Researcher: How does a nanobody grip a surface where acidic and basic side chains crowd around an exposed loop? That is the problem at this site on an archaeal nucleotidyl transferase, the AbiEii toxin of a type IV toxin-antitoxin system.

The target is: MEREELLAEKVRAVLTRNRARDVYDLWFLLKKGTKFDFDLVNEKLKYYTRVFEKEVFMERIKRTGEYWESELKPLVIGRLPRFELVYNDVKAVLKDLI

The starting nanobody is: QVQLQESGGGLVQAGGSLRLSCAASGSLSSINTMGWYRQAPGKEREFVAAITSGGKINYADSVKGRFTISRDNAKNTVYLQMNSLKPEDTAVYYCAVGDRLTVDERYWGQGTQVTVSS

Folding the sequences together gives this model.
């Protein structure tokens, strides 16, 4: 439950700001088995005049590719996953969802 | 710059209906989401409903089943059909639009008063 709210907050963050760290954090939560809760996502988006759309979400993730290494390399200890891996992992999780 | 023009507010008896409209004009190239918020005297502005250009819709729980949001993308106009109105729905209703790409670009109308008498 707390992890699902954190994931929903990261989805909100991706849709309301454009930071590679939010995408990294979101991907990490998914790798740990956290599930999307789209009702909670839309509750958080009420304050921003937005409604979740998979296509818009993936487009915003794609934009962080330009900043991926420069923004995250100073923050991540060890090996930074390639953006393409992260993008495709998120896309795969969303493929059969709303 | 985006300009929003709300219309359709007024005085109605409980159980009645009103339809609000909001037309957007100006620099509209990235507008994706249009919605409605309301503010009752002494309360904070609260979310009512929103609709995207792709047709995804969200409602506040308090209006679900009674209000219907819709839009005409060609006219950049959003509508709120309000049925089964209650005195608790009394508020100033504000139109808002959100940009698809720029998170800080949200525009507000000046509001239209809805008053529901018992």
């Amino acid at each position: 439950m707390e992890r699902e709210e954190l994931l929903a907050e990261k989805v909100r963050a991706v849709l309301t700001r454009n930071r590679a760290r939010d995408v990294y954090d979101l991907w990490f939560l998914l790798k740990k088995g956290t599930k999307f809760d789209f009702d909670l996502v839309n509750e958080k988006l009420k304050y921003y005049t937005r409604v979740f759309e998979k296509e818009v979400f993936m487009e915003r993730i794609k934009r962080t590719g330009e900043y991926w290494e420069s923004e995250l390399k100073p923050l991540v200890i060890g090996r930074l996953p390639r953006f393409e891996l992260v993008y495709n992992d998120v896309k795969a999780v969303l493929k059969d969802l709303i | 710059q985006v300009q929003l023009q709300e219309s359709g507010g007024g005085l109605v008896q409980a159980g009645g209906s009103l339809r609000l409209s909001c037309a957007a004009s100006g620099s509209l190239s990235s507008i994706n989401t249009m919605g409605w918020y309301r503010q009752a005297p002494g309360k904070e502005r609260e979310f009512v409903a929103a609709i995207t250009s792709g047709g995804k819709i969200n409602y506040a729980d308090s209006v679900k089943g009674r209000f219907t949001i819709s839009r005409d993308n060609a006219k950049n106009t959003v509508y709120l059909q309000m049925n089964s109105l209650k005195p608790e729905d009394t508020a100033v209703y504000y139109c808002a639009v959100g940009d698809r790409l720029t998170v800080d670009e949200r525009y507000w109308g000046q509001g239209t008063q809805v008053t529901v008498s018992s």

Modeller: Every structure and outcome here is a computed prediction, not a measurement. Numbering runs sequentially along each chain, without an antibody scheme. The binder's CDRs and framework surround the target loop from Thr49 to Glu53 and reach the neighbouring helices. Each round is compared with the parent sequence, the best design so far.

Researcher: What does R106Q do? In CDR3, Arg106 lies against target Tyr48 and Thr49, hydrogen bonding to Thr49 and the Tyr47 backbone.

Modeller: It ranks about level, so the parent stays. Glutamine makes the same contacts, suggesting that hydrogen bonding matters more here than charge.

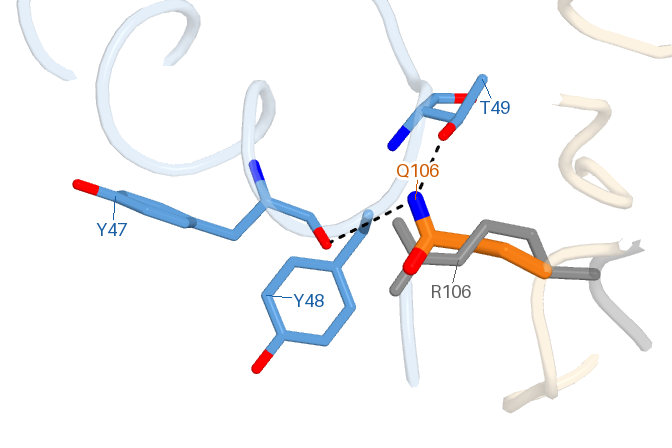
R106Q beside target Tyr47, Tyr48 and Thr49, with the old side chain gray, the new one orange and target residues blue. Dashes in these pictures mark polar contacts in a single prediction; the text goes by what most predictions agree on, which may be fewer bonds.

Researcher: And R106V with N58S? In CDR2, Asn58 hydrogen bonds to the target's Asn42 backbone and touches its Val51.

Modeller: The pair ranks far lower, with no reliable placement. Valine cannot make side-chain hydrogen bonds and serine may fall short, but either could be responsible.

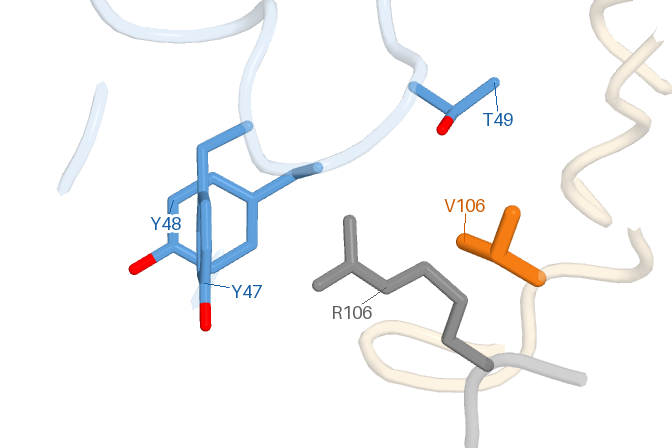
R106V with target Tyr47, Tyr48 and Thr49.

Researcher: R100D reverses a CDR3 charge. Arg100 forms a salt bridge with target Glu59 and a backbone hydrogen bond to target Arg60.

Modeller: That ranks far lower, and the binding geometry is uncertain. Giving up the bridge without support elsewhere may leave the binder poorly anchored.

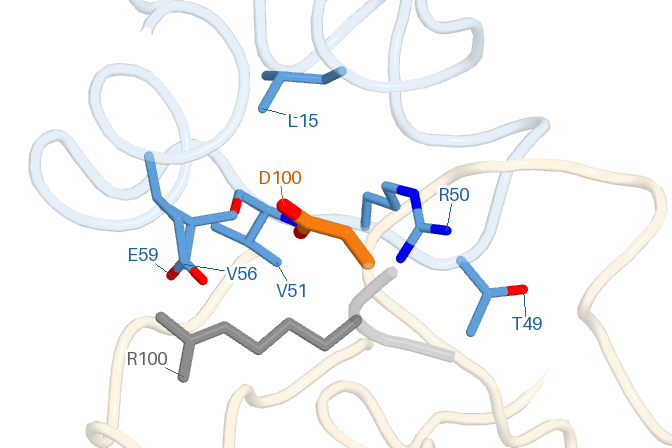
R100D laid onto the earlier pose, near target Arg50, Val56 and Glu59.

Researcher: What about N58W, replacing the asparagine that meets target Asn42 and Val51?

Modeller: It ranks far lower and finds no convincing fit. A bulky indole probably cannot reproduce the small amide's approach to the target backbone.

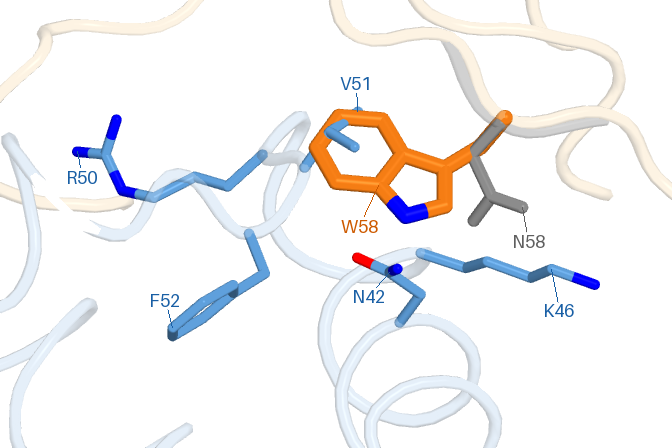
N58W overlaid on the earlier pose, with target Asn42, Lys46 and Val51.

Researcher: L101S changes a CDR3 residue whose backbone hydrogen bonds to target Arg60.

Modeller: The ranking hardly moves, and leucine stays. Serine keeps that bond, which may explain the tolerance. Binder Val103 trades target Arg17 for Tyr48 and Arg50.

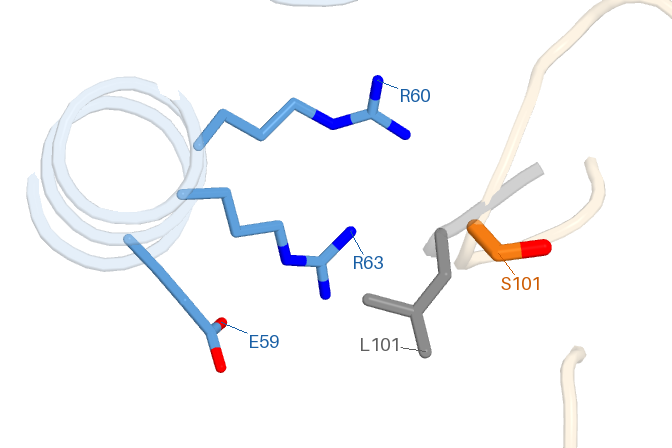
L101S with target Glu59, Arg60 and Arg63.

Researcher: How do G54R and G98Q fare together? Gly54 in CDR2 grazes target Glu53, and Gly98 in CDR3 grazes target Thr49.

Modeller: About the same as the parent, so neither is kept. Arg54 meets target Glu53 and forms a salt bridge with Glu55, while Gln98 rests on target Thr49 and Arg50. The binder also gains contacts with target Lys46, but its Lys56 and Asn58 leave target Val51, so gains and losses may cancel.

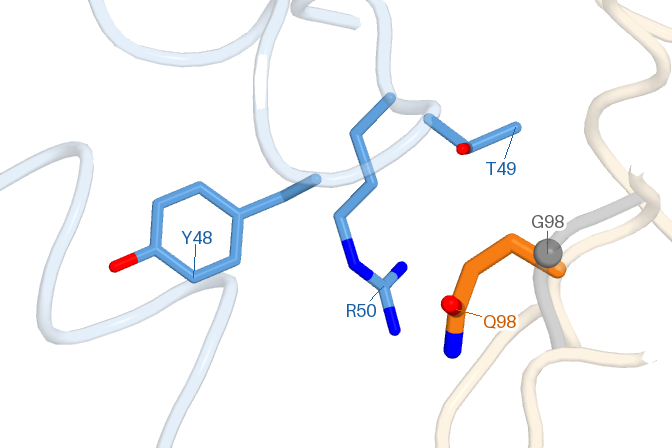
G98Q with target Tyr48, Thr49 and Arg50.

Researcher: Take T52H with R100W. Thr52 in CDR2 sits against target Val51 and hydrogen bonds to Glu53, while binder Arg100 pairs with target Glu59.

Modeller: This variant ranks far lower and cannot be placed with confidence. The rings may crowd the interface or disrupt those polar contacts, though their effects cannot be separated.

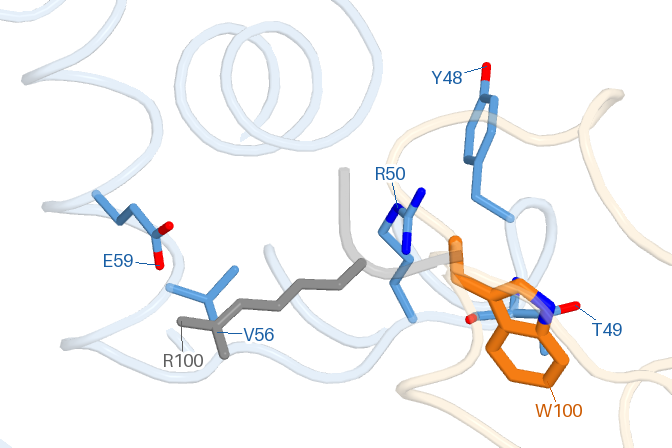
R100W superimposed on the earlier pose, near target Arg50, Val56 and Glu59.

Researcher: And T102D? In CDR3, Thr102 only brushes target Arg50.

Modeller: It ranks higher and becomes the parent sequence. Asp102 still hardly meets Arg50, but binder Leu101 gains a backbone hydrogen bond to it and contact with target Glu59. Binder Val103 moves from target Arg17 to Tyr48. The benefit may be indirect, through loop shape or attraction to the nearby arginine.

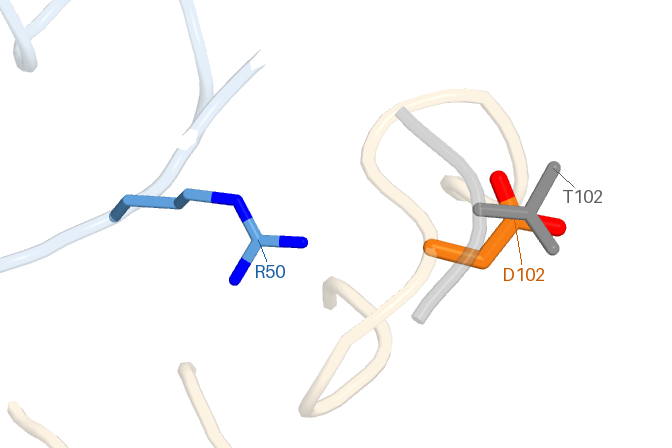
T102D beside target Arg50.

Researcher: On that parent, R106Y replaces the arginine bonded to target Thr49 and the Tyr47 backbone.

Modeller: Tyrosine ranks far lower, leaving the docking unresolved. Its rigid ring probably cannot position a hydrogen bond donor as flexible arginine or glutamine can.

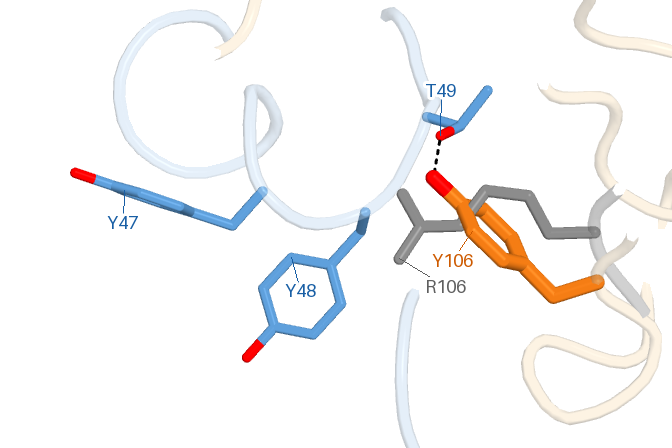
R106Y with target Tyr47, Tyr48 and Thr49.

Researcher: What if G98Q accompanies R100D? Gly98 skims target Thr49, and Arg100 now contacts target Arg50 and Val56 as well as Glu59.

Modeller: Together they rank far lower. Gln98 lies against target Thr49 and Arg50. Asp100 forms a salt bridge with Arg50 but sits near the target's negative Glu53, which loses its hydrogen bond from binder Asn32. The new bridge may not repay that repulsion and the lost Glu59 pairing.

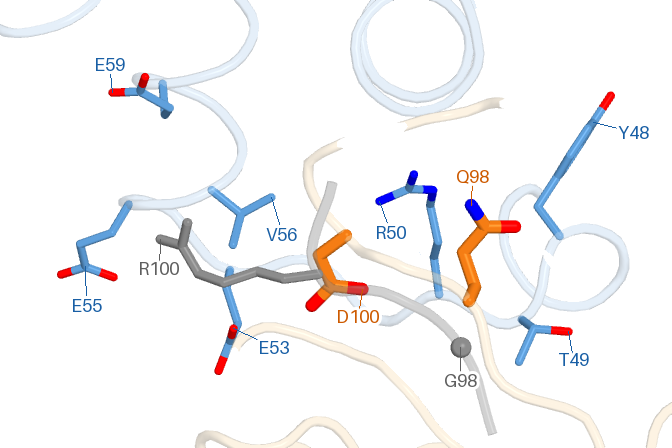
R100D and G98Q among target Thr49, Arg50, Glu53 and Glu59.

Researcher: Consider T52S with G54R. Binder Thr52 contacts target Val51 and Glu53, which Gly54 scarcely reaches.

Modeller: The result ranks far lower, without a dependable pose. Since Arg54 is tolerated in an earlier pairing, suspicion falls on losing threonine's methyl group, but no round isolates that.

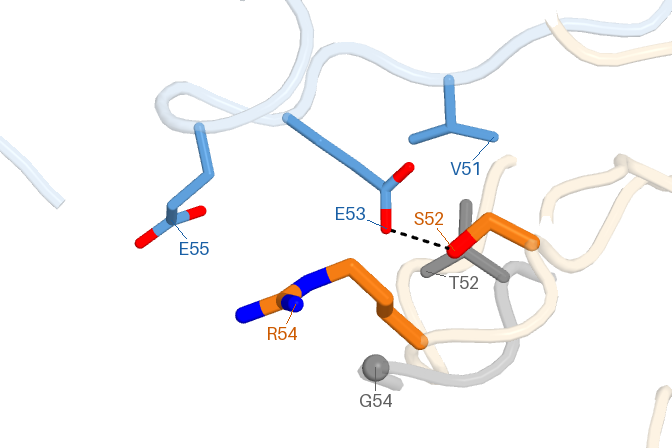
T52S and G54R with target Val51, Glu53 and Glu55.

Researcher: And T33W with G54N? Thr33 in CDR1 rests on target Thr49 and Arg50, while Gly54 lies at the edge of target Glu53.

Modeller: They rank far lower, and no clear arrangement emerges. Tryptophan may be too large against the target loop, although the asparagine could contribute.

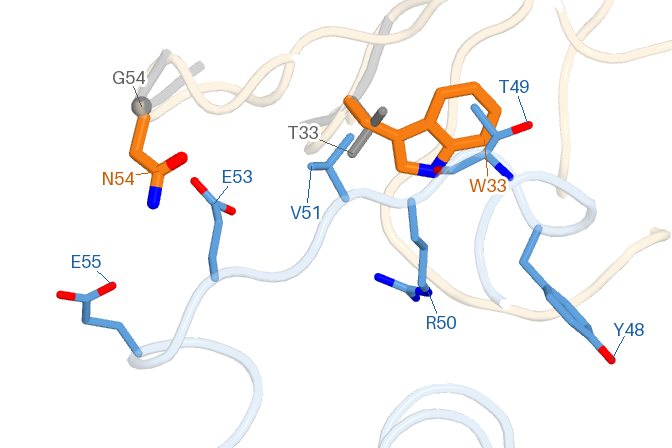
T33W and G54N laid onto the earlier pose, near target Thr49, Arg50 and Glu53.

Researcher: R100K comes with D102Y. Arg100 engages target Arg50, Val56 and Glu59, and Asp102 lightly touches that same Arg50.

Modeller: Far lower is where this one ranks, with its position uncertain. Keeping a positive charge at binder position 100 is not enough here. Lysine's different geometry, or exchanging the acid for a ring, could disturb CDR3.

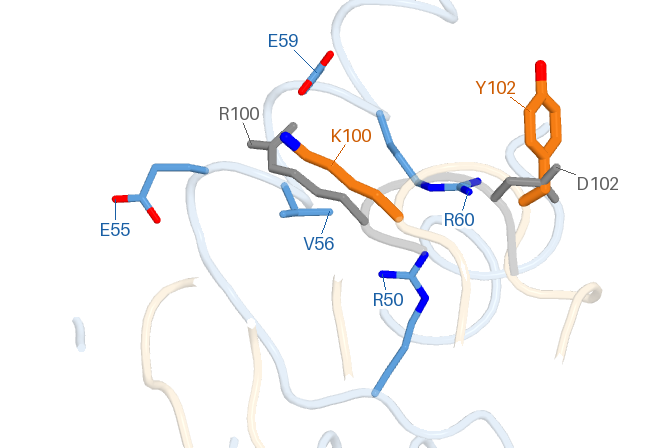
R100K and D102Y with target Arg50, Val56, Glu59 and Arg60.

Researcher: What about L101K? Leu101 now lies against target Glu59 and Arg60, with backbone hydrogen bonds to target Arg50 and Arg60.

Modeller: It ranks far lower. Lys101 retains only a glancing contact with Arg60, and binder Arg100 leaves target Val56. A positive side chain may be repelled by the target's arginines, a problem neutral serine avoids.

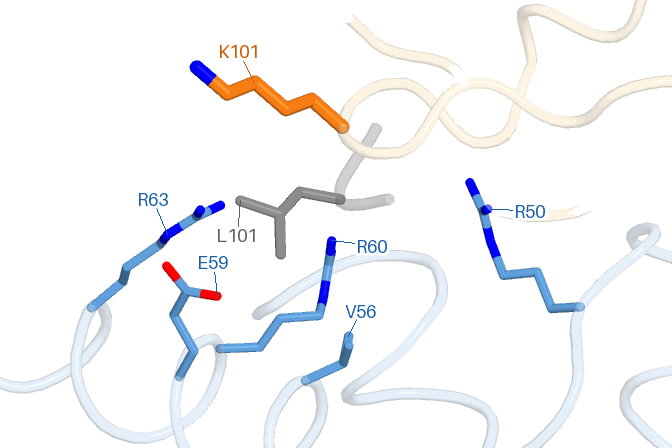
L101K among target Arg50, Glu59, Arg60 and Arg63.

Researcher: Now G54R with R100D. Gly54 has only its faint contact with target Glu53, while Arg100 holds target Arg50, Val56 and Glu59.

Modeller: This combination ranks far higher and becomes the parent sequence. Arg54 lies along target Glu53 and forms a salt bridge with Glu55, while Asp100 bridges to target Arg50. Binder Leu101 trades its backbone bond to target Arg50 for one to Arg63, and binder Val103 reaches target Arg17 and Arg60 while leaving Tyr48.

There are costs: Asp100 sits close to target Glu53, and binder Asn32 loses its bond there. Arg54 plausibly offsets the repulsion, which would explain why the other Asp100 variants fare poorly. The gain belongs to the pair, in a binder already carrying Asp102.

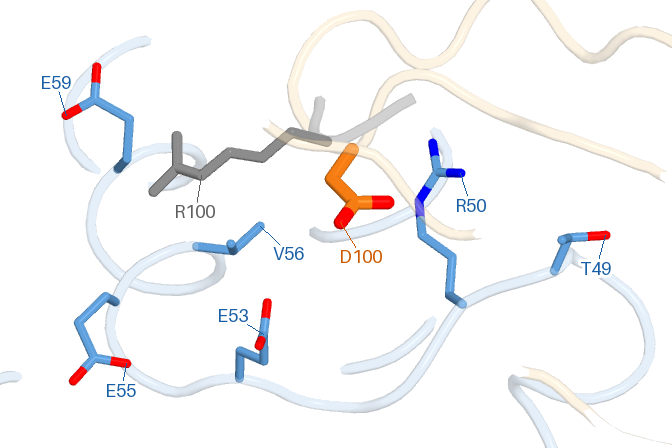
R100D with target Arg50, Glu53, Glu55 and Glu59.

Researcher: How about T33E and G35S in CDR1? Thr33 sits on target Thr49 and Arg50, and Gly35 just reaches that threonine.

Modeller: The design ranks far lower and lacks a trustworthy pose. Both replacements add bulk beside the target loop, where room may be scarce, but neither can be blamed alone.

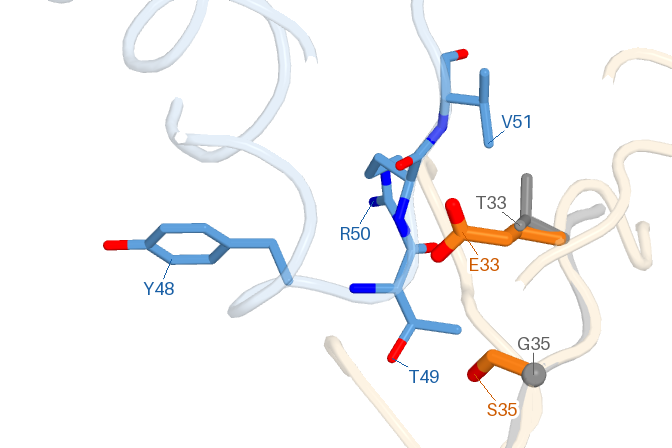
T33E and G35S overlaid on the earlier pose, with target Thr49 and Arg50.

Researcher: L101R replaces a leucine now nestled against target Glu59, Arg60 and Arg63, its backbone bonded to both arginines.

Modeller: Arginine ranks far lower. It merely skims target Arg50 and Arg60, although binder Asp100 gains a backbone bond to Arg60. As with lysine, charge repulsion is a likely cause.

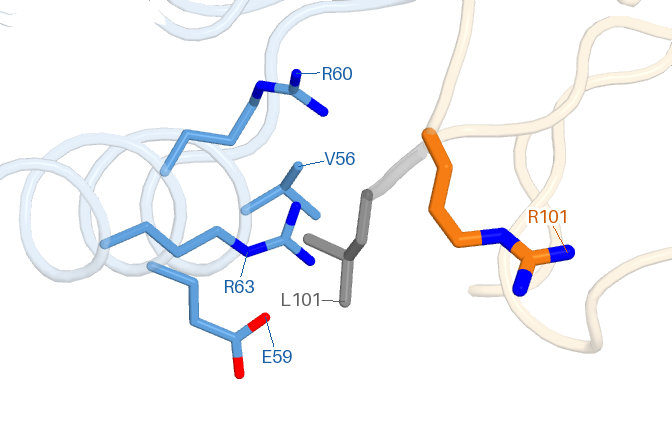
L101R with target Glu59, Arg60 and Arg63.

Researcher: And R54V with L101F? These replace the arginine paired with target Glu55 and the leucine against target Glu59, Arg60 and Arg63.

Modeller: They rank far lower, with no settled binding mode. Valine cannot form the salt bridge or offset binder Asp100's charge, and phenylalanine may fit the helix poorly. Either could account for it.

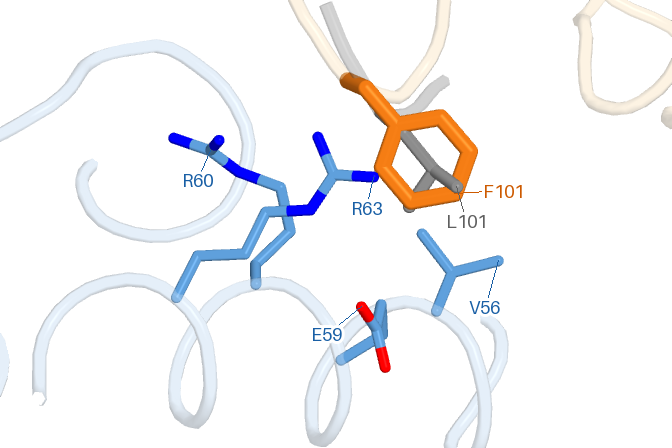
L101F laid onto the earlier pose, near target Glu59, Arg60 and Arg63.

Researcher: Which design is best overall?

Modeller: The one carrying G54R, R100D and T102D. It ranks far higher than the start, and its interface is confidently predicted.

Its sequence is: QVQLQESGGGLVQAGGSLRLSCAASGSLSSINTMGWYRQAPGKEREFVAAITSRGKINYADSVKGRFTISRDNAKNTVYLQMNSLKPEDTAVYYCAVGDDLDVDERYWGQGTQVTVSS

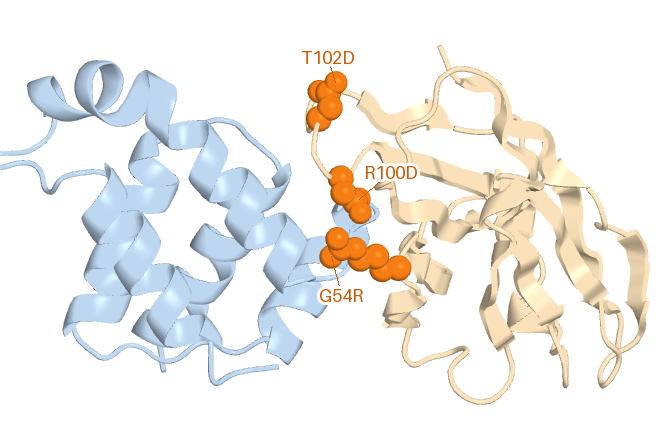
The whole final complex, with the target pale blue, the binder pale orange and the G54R, R100D and T102D side chains as orange spheres.

Researcher: So what does this target want from a binder?

Modeller: The predictions favor complementary charges introduced together: binder Arg54 beside target Glu53 and Glu55, and binder Asp100 against target Arg50, with Asp102 nearby in CDR3.

Around the target loop, they favor keeping the binder's compact Thr33, Thr52 and Asn58, and a flexible hydrogen bond donor, arginine or glutamine, at 106. Binder position 101 suits an uncharged residue such as leucine that preserves its backbone bonds. The binder's Tyr37 and Phe47 meet target Lys46, its Asp99 backbone holds target Arg50, and its Val103 covers target Thr16 and Arg17, though no replacement tests these.

The predictions argue against a positive charge at binder position 101, large rings at 58 or 106, and an acid at 100 without the accompanying arginine at 54.